# Single-residue replacements in a 71-residue minibinder against a DUF2795 domain-containing protein

The target was a DUF2795 domain-containing protein, and the binder was a minibinder of 71 residues.

Target sequence: MTESAIPGESIDLQIADVLSGVTYPLNKDALVDAAREAGASNEVLSMLDGLPEQDYADIESVTKLIGSNFGPGLGI

Starting binder sequence: GISLAEFRALIRANERFLISNVRRILREFLARGGPRASGRDRRRFRQRIETHIQFFIERVEVNLRRLLAPQ

In silico complex, binder last:
Amino acid sequence: MTESAIPGESIDLQIADVLSGVTYPLNKDALVDAAREAGASNEVLSMLDGLPEQDYADIESVTKLIGSNFGPGLGI
Amino acid sequence: GISLAEFRALIRANERFLISNVRRILREFLARGGPRASGRDRRRFRQRIETHIQFFIERVEVNLRRLLAPQ
């Protein structure tokens, strides 16, 4: 049951680790692909795939849109 | 633990997130040819849908455990 394992602790730490290895700028699809290749959790992948279709200049631009935007409503 | 009201709100929000993403992904898939799209596009469609479904399931399970956690 590989999909039931939650690999990381903090969502922010998972994002930072996964995305530090990519070259910026990149679009959303490339970002999601890189995260998937890096083994990111379904939580990270779903949140990244929910981002607007645009180029992202750096990690901060990604985490700004992910952070508490999904907040208590998603229980993350 | 969380309250029943909090649990209901979390489920509703996770449901809305799932539905909005699935609708967008389906729309994009159909625009690229749907069942007649390339093998890569069809695999990508399936993978994206599955990822969002698994996220929703995980959220339900986590929050259910929090609702039912002993004091």
């Amino acid at each position: 049951m590989t999909e039931s394992a939650i690999p990381g602790e903090s969502i922010d730490l998972q994002i930072a680790d996964v995305l530090s290895g990519v070259t910026y700028p990149l679009n959303k699809d490339a970002l999601v692909d890189a995260a998937r290749e890096a083994g990111a959790s379904n939580e990270v992948l779903s949140m990244l795939d929910g981002l607007p279709e645009q180029d992202y200049a750096d990690i901060e631009s990604v985490t700004k849109l992910i952070g508490s935007n999904f907040g208590p409503g998603l229980g993350i | 633990g969380i309250s029943l009201a909090e649990f209901r709100a979390l489920i509703r929000a996770n449901e809305r997130f799932l539905i909005s993403n699935v609708r967008r992904i389906l729309r994009e898939f159909l625009a690229r040819g749907g069942p007649r799209a390339s093998g890569r596009d069809r695999r990508r469609f399936r993978q994206r849908i599955e990822t969002h479904i698994q996220f929703f399931i995980e959220r339900v399970e986590v929050n259910l455990r929090r609702l039912l956690a002993p004091q």

Every verdict on binding below is a prediction that rests on a score for a modelled interface; the structures were computed too, and nothing was measured.

## 1. Phenylalanine 55 to methionine

The first replacement changed binder Phe55, in the second helix, to methionine. In the starting design, which was the first incumbent, the Phe55 ring lay against Glu43, Ser46 and Ile76 of the target.

The mutant scored below the incumbent, which was kept. The model gave no reliable placement for Met55, so its contacts could not be read. Methionine is also nonpolar, but it is a flexible chain rather than a flat ring, and the loss of the aromatic surface probably mattered.

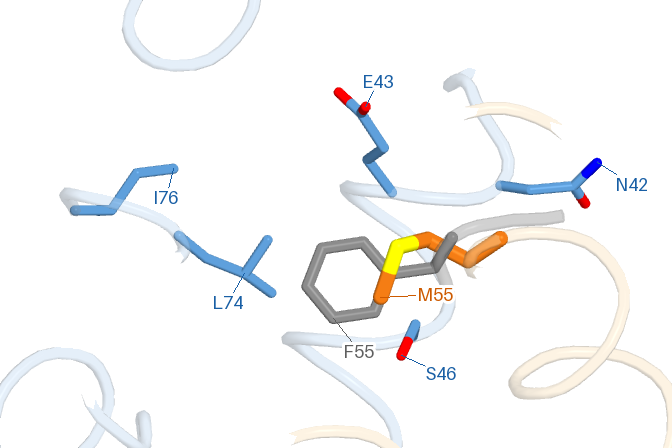
Close-up of phenylalanine 55 to methionine, with the old side chain in gray, the new one in orange, and target residues Asn42, Glu43, Ser46, Leu74 and Ile76 in blue. Dashes in these pictures mark polar contacts in a single prediction; the text follows the consensus of the predictions, so the two can differ.

## 2. Arginine 44 to tyrosine

Binder Arg44, also in the second helix, was replaced by tyrosine. The arginine had formed salt bridges with two acidic target residues, Asp29 and Asp33.

By the score, the mutant was level with the incumbent, and the replacement was not carried forward. Tyr44 made only loose contact with Asp29, Asp33 and Arg36 of the target. Tyrosine carries no positive charge, so the salt bridges were gone, yet the prediction hardly moved. The contacts do not explain why; the two salt bridges may have added little in this design.

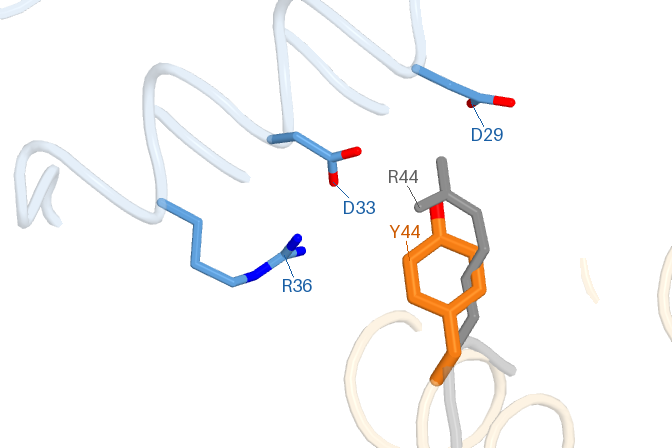
Close-up of arginine 44 to tyrosine, with target residues Asp29, Asp33 and Arg36.

## 3. Asparagine 21 to histidine

This replacement was in the first helix, where binder Asn21 became histidine. Asn21 sat at the edge of the interface, only lightly in touch with target residues Asp49 and Gly50.

The histidine mutant was expected to be a weaker binder than the incumbent, which stayed in place. No dependable position was predicted for His21. Its ring is bulkier than the asparagine side chain, and that extra bulk may have been hard to fit beside Asp49 and Gly50.

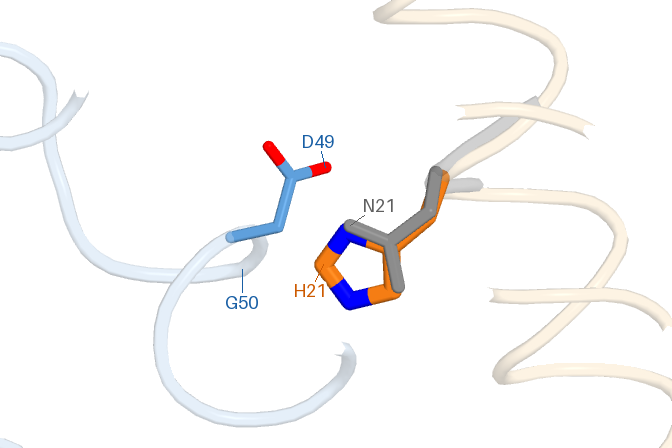
Close-up of asparagine 21 to histidine, with target residues Asp49 and Gly50.

## 4. Asparagine 21 to glutamine

The same binder position was then changed to glutamine, again starting from asparagine and its slight contacts with Asp49 and Gly50 of the target.

No real difference in predicted binding separated this mutant from the incumbent, and asparagine was retained. Gln21 touched the same two target residues just as lightly. Glutamine has the same amide group as asparagine on a slightly longer chain, so the near-identical result probably reflects how little the chemistry changed.

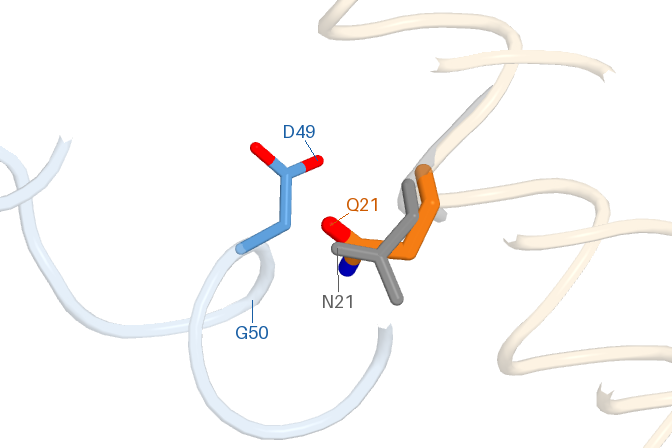
Close-up of asparagine 21 to glutamine, with target residues Asp49 and Gly50.

## 5. Arginine 24 to leucine

Binder Arg24, one helical turn further along the first helix, was replaced by leucine. The arginine had formed a salt bridge with target Asp49 and a hydrogen bond to that residue's backbone. It also lay close to target Lys28, which has the same positive charge.

Predicted binding was weaker for the mutant, and the incumbent was unchanged. Leu24 had no trustworthy modelled placement. Leucine is nonpolar and uncharged, so it could replace neither the salt bridge nor the hydrogen bond, which is the likely reason for the drop.

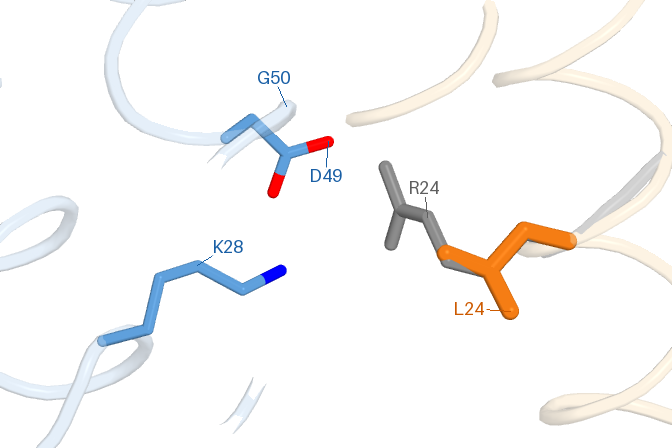
Close-up of arginine 24 to leucine, with target residues Lys28, Asp49 and Gly50.

## 6. Isoleucine 25 to asparagine

Next to Arg24 in the first helix, binder Ile25 was replaced by asparagine. The isoleucine had only grazed target Asp49, offering a nonpolar side chain to a charged one.

The mutant was superior by the score, and by a large margin, so it became the new incumbent and Asn25 was carried forward. Asn25 formed a hydrogen bond with Asp49. Elsewhere, binder Arg32 gained a salt bridge with target Asp29, and binder Arg48 also came to pack against Asp29 and pair with its charge, while no longer lying close to Lys28. A polar side chain probably suited Asp49 better than a greasy one, though the shifts at Arg32 and Arg48 may have contributed as much.

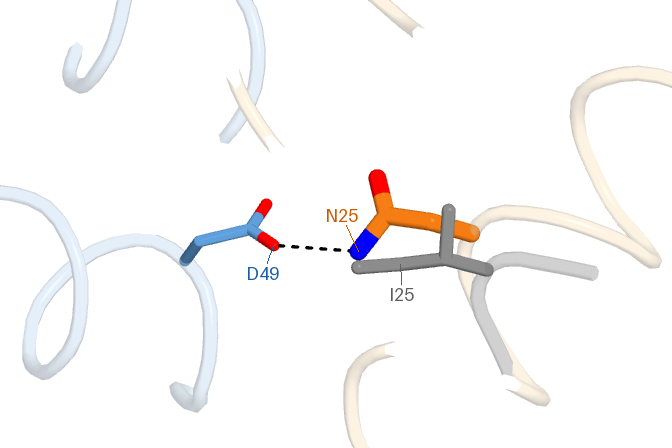
Close-up of isoleucine 25 to asparagine, with target residue Asp49.

## 7. Arginine 48 to glutamate

In the new incumbent, binder Arg48 in the second helix had salt bridges with three target aspartates, Asp29, Asp33 and Asp49. It also made a hydrogen bond to the backbone of Asp29 and packed against Asp29 and Val32. The replacement here was glutamate.

This mutant scored far below the incumbent, which was kept. Glu48 could not be placed with any certainty. The replacement put a negative charge where a positive one had faced three aspartates, and repulsion is the likely cause.

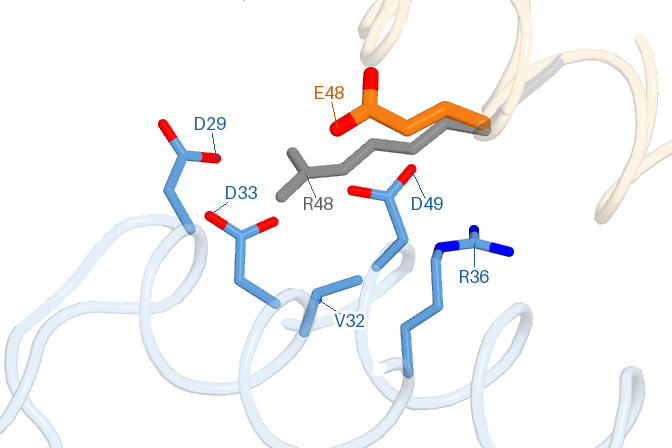
Close-up of arginine 48 to glutamate, the mutant laid onto the earlier design's pose, with target residues Asp29, Val32, Asp33, Arg36 and Asp49.

## 8. Arginine 24 to lysine

Position 24 of the binder was changed again, this time from arginine to lysine. In the incumbent, Arg24 still held its salt bridge with target Asp49 and its hydrogen bond to the Asp49 backbone, with Lys28 nearby.

The lysine mutant was inferior by the score, and Arg24 remained. Lys24 reached the backbones of Asp49 and Leu51 through hydrogen bonds and packed against Glu53, but the salt bridge with Asp49 was absent and Lys28 was still close. Binder Glu28 now packed on Glu53, and binder Arg48 again came near Lys28. Positive charge alone was evidently not enough; the missing salt bridge is a plausible reason.

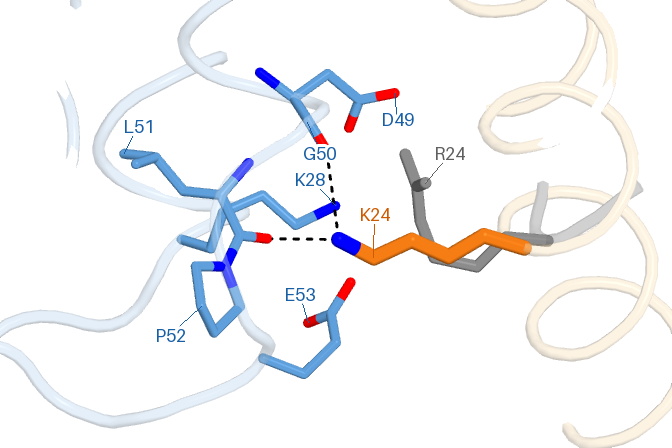
Close-up of arginine 24 to lysine, with target residues Lys28, Asp49, Gly50, Leu51, Pro52 and Glu53.

## 9. Histidine 52 to arginine

Binder His52, in the second helix, was replaced by arginine. The histidine had packed against target residues Ser46 and Asp49 and formed hydrogen bonds with both.

The mutant was expected to be a much weaker binder, so the incumbent stood. The model was unsure where Arg52 would go. An arginine might seem suited to Asp49 on charge alone, but it is longer than histidine, and this closely contacted spot may lack room for it.

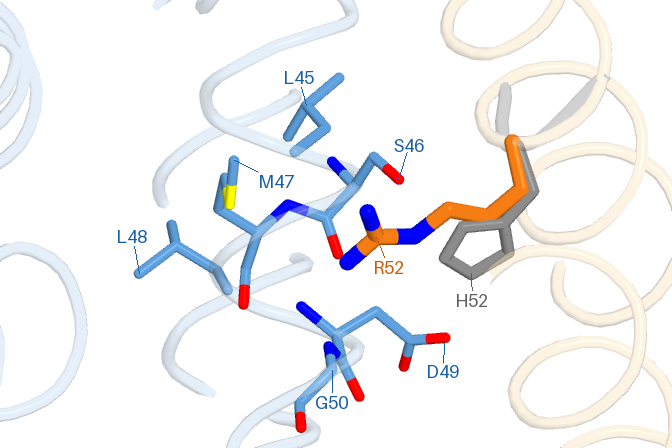
Close-up of histidine 52 to arginine, the mutant laid onto the earlier design's pose, with target residues Leu45, Ser46, Met47, Leu48, Asp49 and Gly50.

## 10. Asparagine 21 to aspartate

Asn21 of the binder was replaced by aspartate. In the incumbent, the asparagine lightly touched Ser46, Asp49 and Gly50 of the target.

Predicted binding was far weaker for the mutant, and Asn21 was retained. Asp21 was left without a well-defined modelled position. Aspartate is close to asparagine in size but carries a negative charge, so repulsion from target Asp49 is the likely problem.

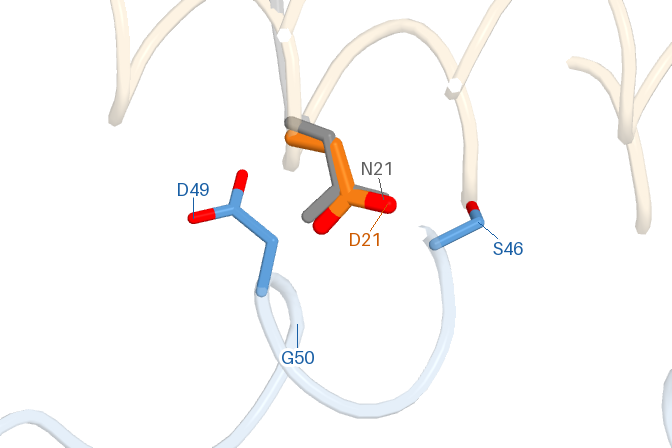
Close-up of asparagine 21 to aspartate, the mutant laid onto the earlier design's pose, with target residues Ser46, Asp49 and Gly50.

## 11. Arginine 48 to asparagine

This mutant carried asparagine in place of binder Arg48, the residue that had paired with target Asp29, Asp33 and Asp49 and packed against Asp29 and Val32.

It scored far below the incumbent, which was not changed. Asn48 had no firm place in the model. Asparagine is polar but neutral and much shorter than arginine, so it could not have kept the salt bridges. Removing the positive charge, even without adding a negative one, was probably costly.

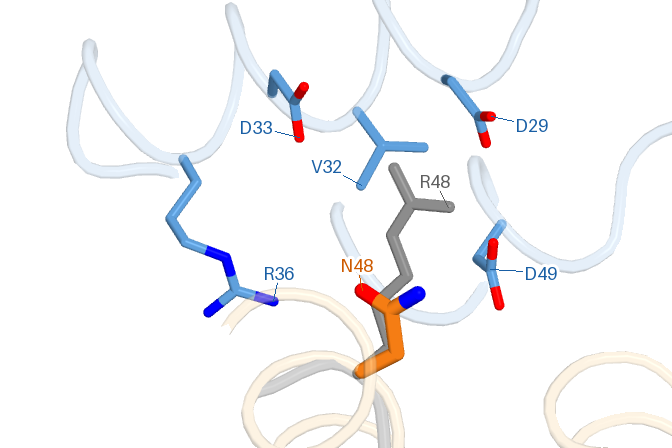
Close-up of arginine 48 to asparagine, the mutant laid onto the earlier design's pose, with target residues Asp29, Val32, Asp33, Arg36 and Asp49.

## 12. Histidine 52 to tyrosine

Binder His52 was next replaced by tyrosine, which is also aromatic. The histidine's contacts in the incumbent were the hydrogen bonds and packing with target Ser46 and Asp49.

By the score, the mutant was greatly inferior, and His52 was kept. The prediction offered no settled position for Tyr52. Tyrosine has a ring and a polar group, but it is larger than histidine, and size is again a possible reason.

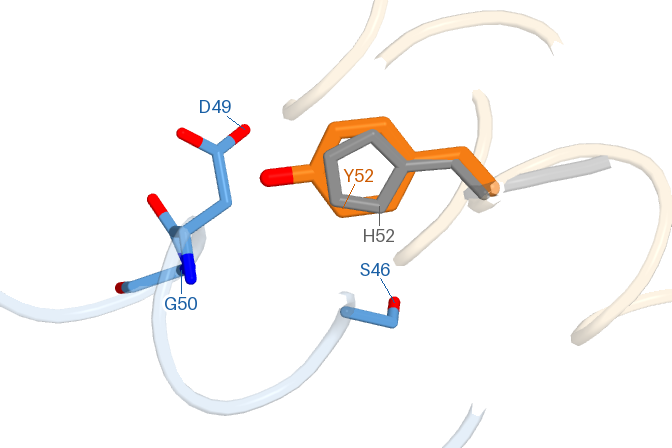
Close-up of histidine 52 to tyrosine, the mutant laid onto the earlier design's pose, with target residues Ser46, Asp49 and Gly50.

## 13. Glutamate 28 to asparagine

Binder Glu28, in the first helix, was replaced by asparagine. The glutamate had sat close to target residues Asp29 and Glu53, both of which share its negative charge.

The mutant scored above the incumbent and took its place, so Asn28 was carried forward together with Asn25. Asn28 formed a hydrogen bond with Glu53. The gain probably came from exchanging a repelling charge for a neutral polar group.

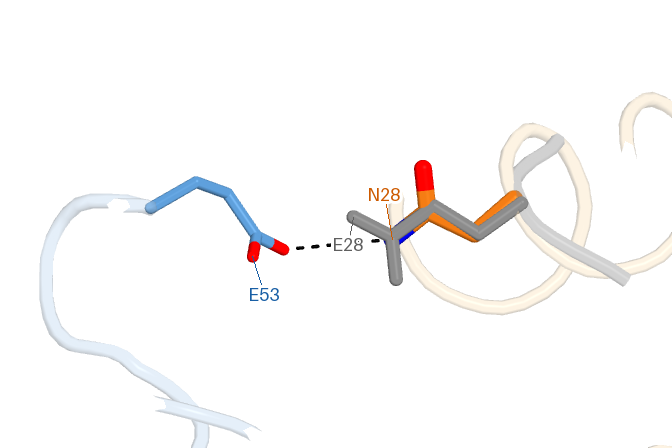
Close-up of glutamate 28 to asparagine, with target residue Glu53.

## 14. Arginine 24 to glycine

In the updated incumbent, binder Arg24 formed salt bridges with both Asp49 and Glu53 of the target, kept its hydrogen bond to the Asp49 backbone, and still lay near Lys28. The replacement was glycine.

The glycine mutant was predicted to be a weaker binder, and the incumbent held. Gly24 made no lasting contact with the target, and binder Phe17 lost its packing against target Met47. Glycine has no side chain to carry charge or reach across the interface, which likely accounts for the result.

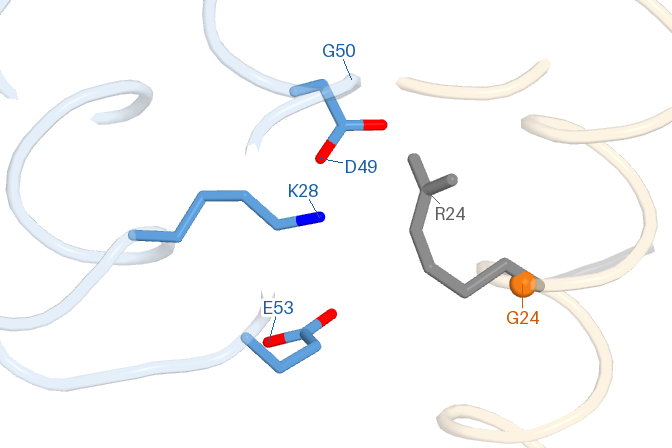
Close-up of arginine 24 to glycine, with target residues Lys28, Asp49, Gly50 and Glu53.

## 15. Phenylalanine 55 to glutamine

Binder Phe55 was replaced by glutamine. In the incumbent its ring had a wider set of target neighbors than at the start: Asn42, Glu43, Ser46, Leu74 and Ile76.

The predicted loss was large, and Phe55 stayed. Gln55 was not confidently positioned. Glutamine is polar and has no ring, so it was probably a poor substitute beside Leu74 and Ile76.

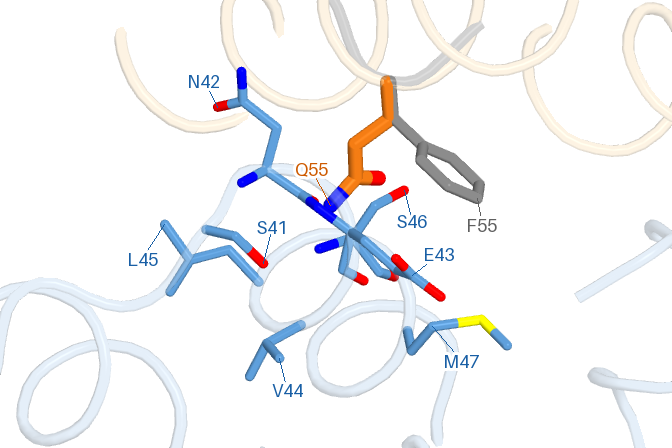
Close-up of phenylalanine 55 to glutamine, the mutant laid onto the earlier design's pose, with target residues Ser41, Asn42, Glu43, Val44, Leu45, Ser46 and Met47.

## 16. Arginine 40 to lysine

Binder Arg40, near the start of the second helix, was replaced by lysine. The arginine had only a faint contact with target Asp33.

The score gave the mutant and the incumbent about equal standing, and arginine was retained. Lys40 had no stable contact with the target. Both side chains are positively charged, and so slight a contact probably left little to lose.

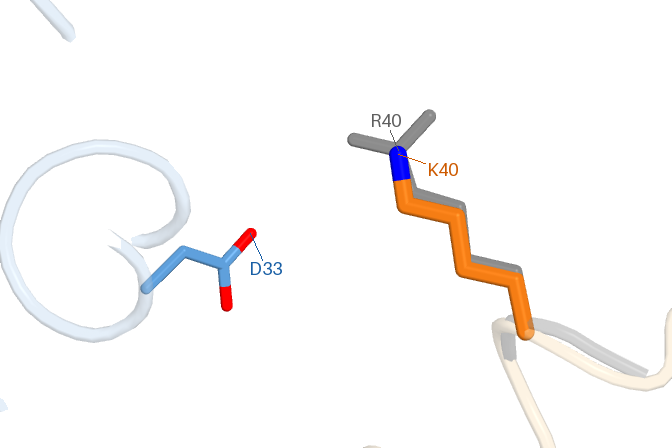
Close-up of arginine 40 to lysine, with target residue Asp33.

## 17. Phenylalanine 55 to isoleucine

Isoleucine replaced binder Phe55, which had packed against target residues Asn42, Glu43, Ser46, Leu74 and Ile76.

Predicted binding was much weaker, and the incumbent kept its phenylalanine. Ile55 could not be located reliably. Isoleucine is nonpolar, so greasiness alone did not appear to be sufficient; its smaller, non-aromatic side chain probably covered less of the target.

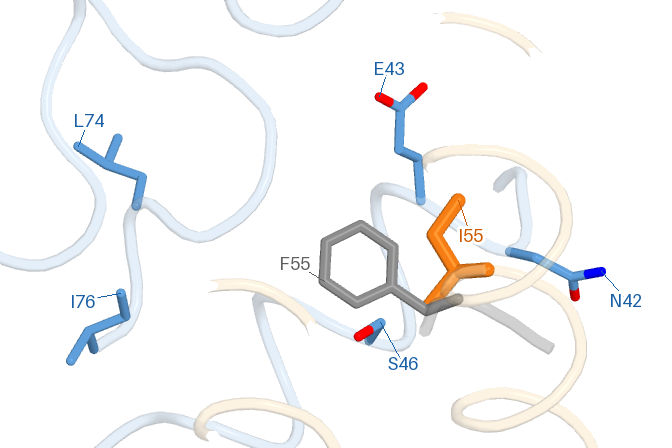
Close-up of phenylalanine 55 to isoleucine, with target residues Asn42, Glu43, Ser46, Leu74 and Ile76.

## 18. Arginine 48 to tyrosine

Tyrosine took the place of binder Arg48, whose incumbent contacts were the salt bridges with target Asp29, Asp33 and Asp49, the hydrogen bond to the Asp29 backbone, and packing on Asp29 and Val32.

The mutant was far inferior by the score, and Arg48 was kept. Tyr48 had no clear modelled placement. Tyrosine is large and can form hydrogen bonds, but it lacks the positive charge that suited the three aspartates, which is the likely reason.

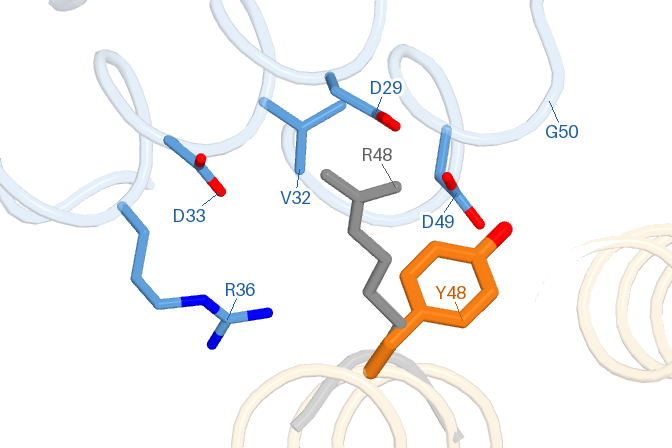
Close-up of arginine 48 to tyrosine, the mutant laid onto the earlier design's pose, with target residues Asp29, Val32, Asp33, Arg36, Asp49 and Gly50.

## The final design

The overall best was the incumbent that carried two replacements, isoleucine 25 to asparagine and glutamate 28 to asparagine. It scored far above the starting design.

Final binder sequence: GISLAEFRALIRANERFLISNVRRNLRNFLARGGPRASGRDRRRFRQRIETHIQFFIERVEVNLRRLLAPQ

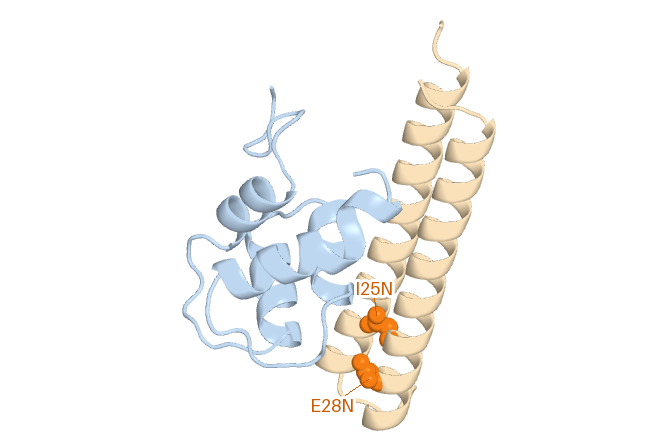
The whole final complex, with the target in pale blue, the binder in pale orange, and the side chains that differ from the start, Asn25 and Asn28, as orange spheres.

## What this target wants from a binder

The predictions favored a binder that answers the target's acidic patch with well-placed positive charge. Arg48 was the clearest case: it faced Asp29, Asp33 and Asp49, and glutamate, asparagine and tyrosine were all far inferior there. Arg24, beside Asp49 and Glu53, also appeared to need to be arginine, since leucine, lysine and glycine all scored lower. Not every arginine mattered equally. Tyrosine at position 44, tested in the starting design, and lysine at position 40 made little difference.

Next to the same acidic residues, neutral polar side chains were favored over nonpolar or negative ones. Asn25 and Asn28 each brought a predicted gain when introduced alone, with hydrogen bonds to Asp49 and Glu53 respectively, although the larger gain at position 25 came with new contacts elsewhere. At position 21, asparagine and glutamine were equivalent, histidine was worse and aspartate far worse, which points to a small or slender neutral group.

Position 55 called for phenylalanine, set against Ser46, Leu74 and Ile76: methionine, glutamine and isoleucine all lost ground, so neither a polar chain nor a nonpolar one without a ring was enough. Position 52 favored histidine against Ser46 and Asp49, with the larger arginine and tyrosine both much worse. Phe17, which packed around Phe70 and Leu74, looked like a second hydrophobic anchor, but it was never replaced, so its importance is inferred from contacts alone.

The things to avoid, on these predictions, are negative charge facing Asp29, Asp49 or Glu53, loss of the arginines at 24 and 48, and replacement of the ring at 55.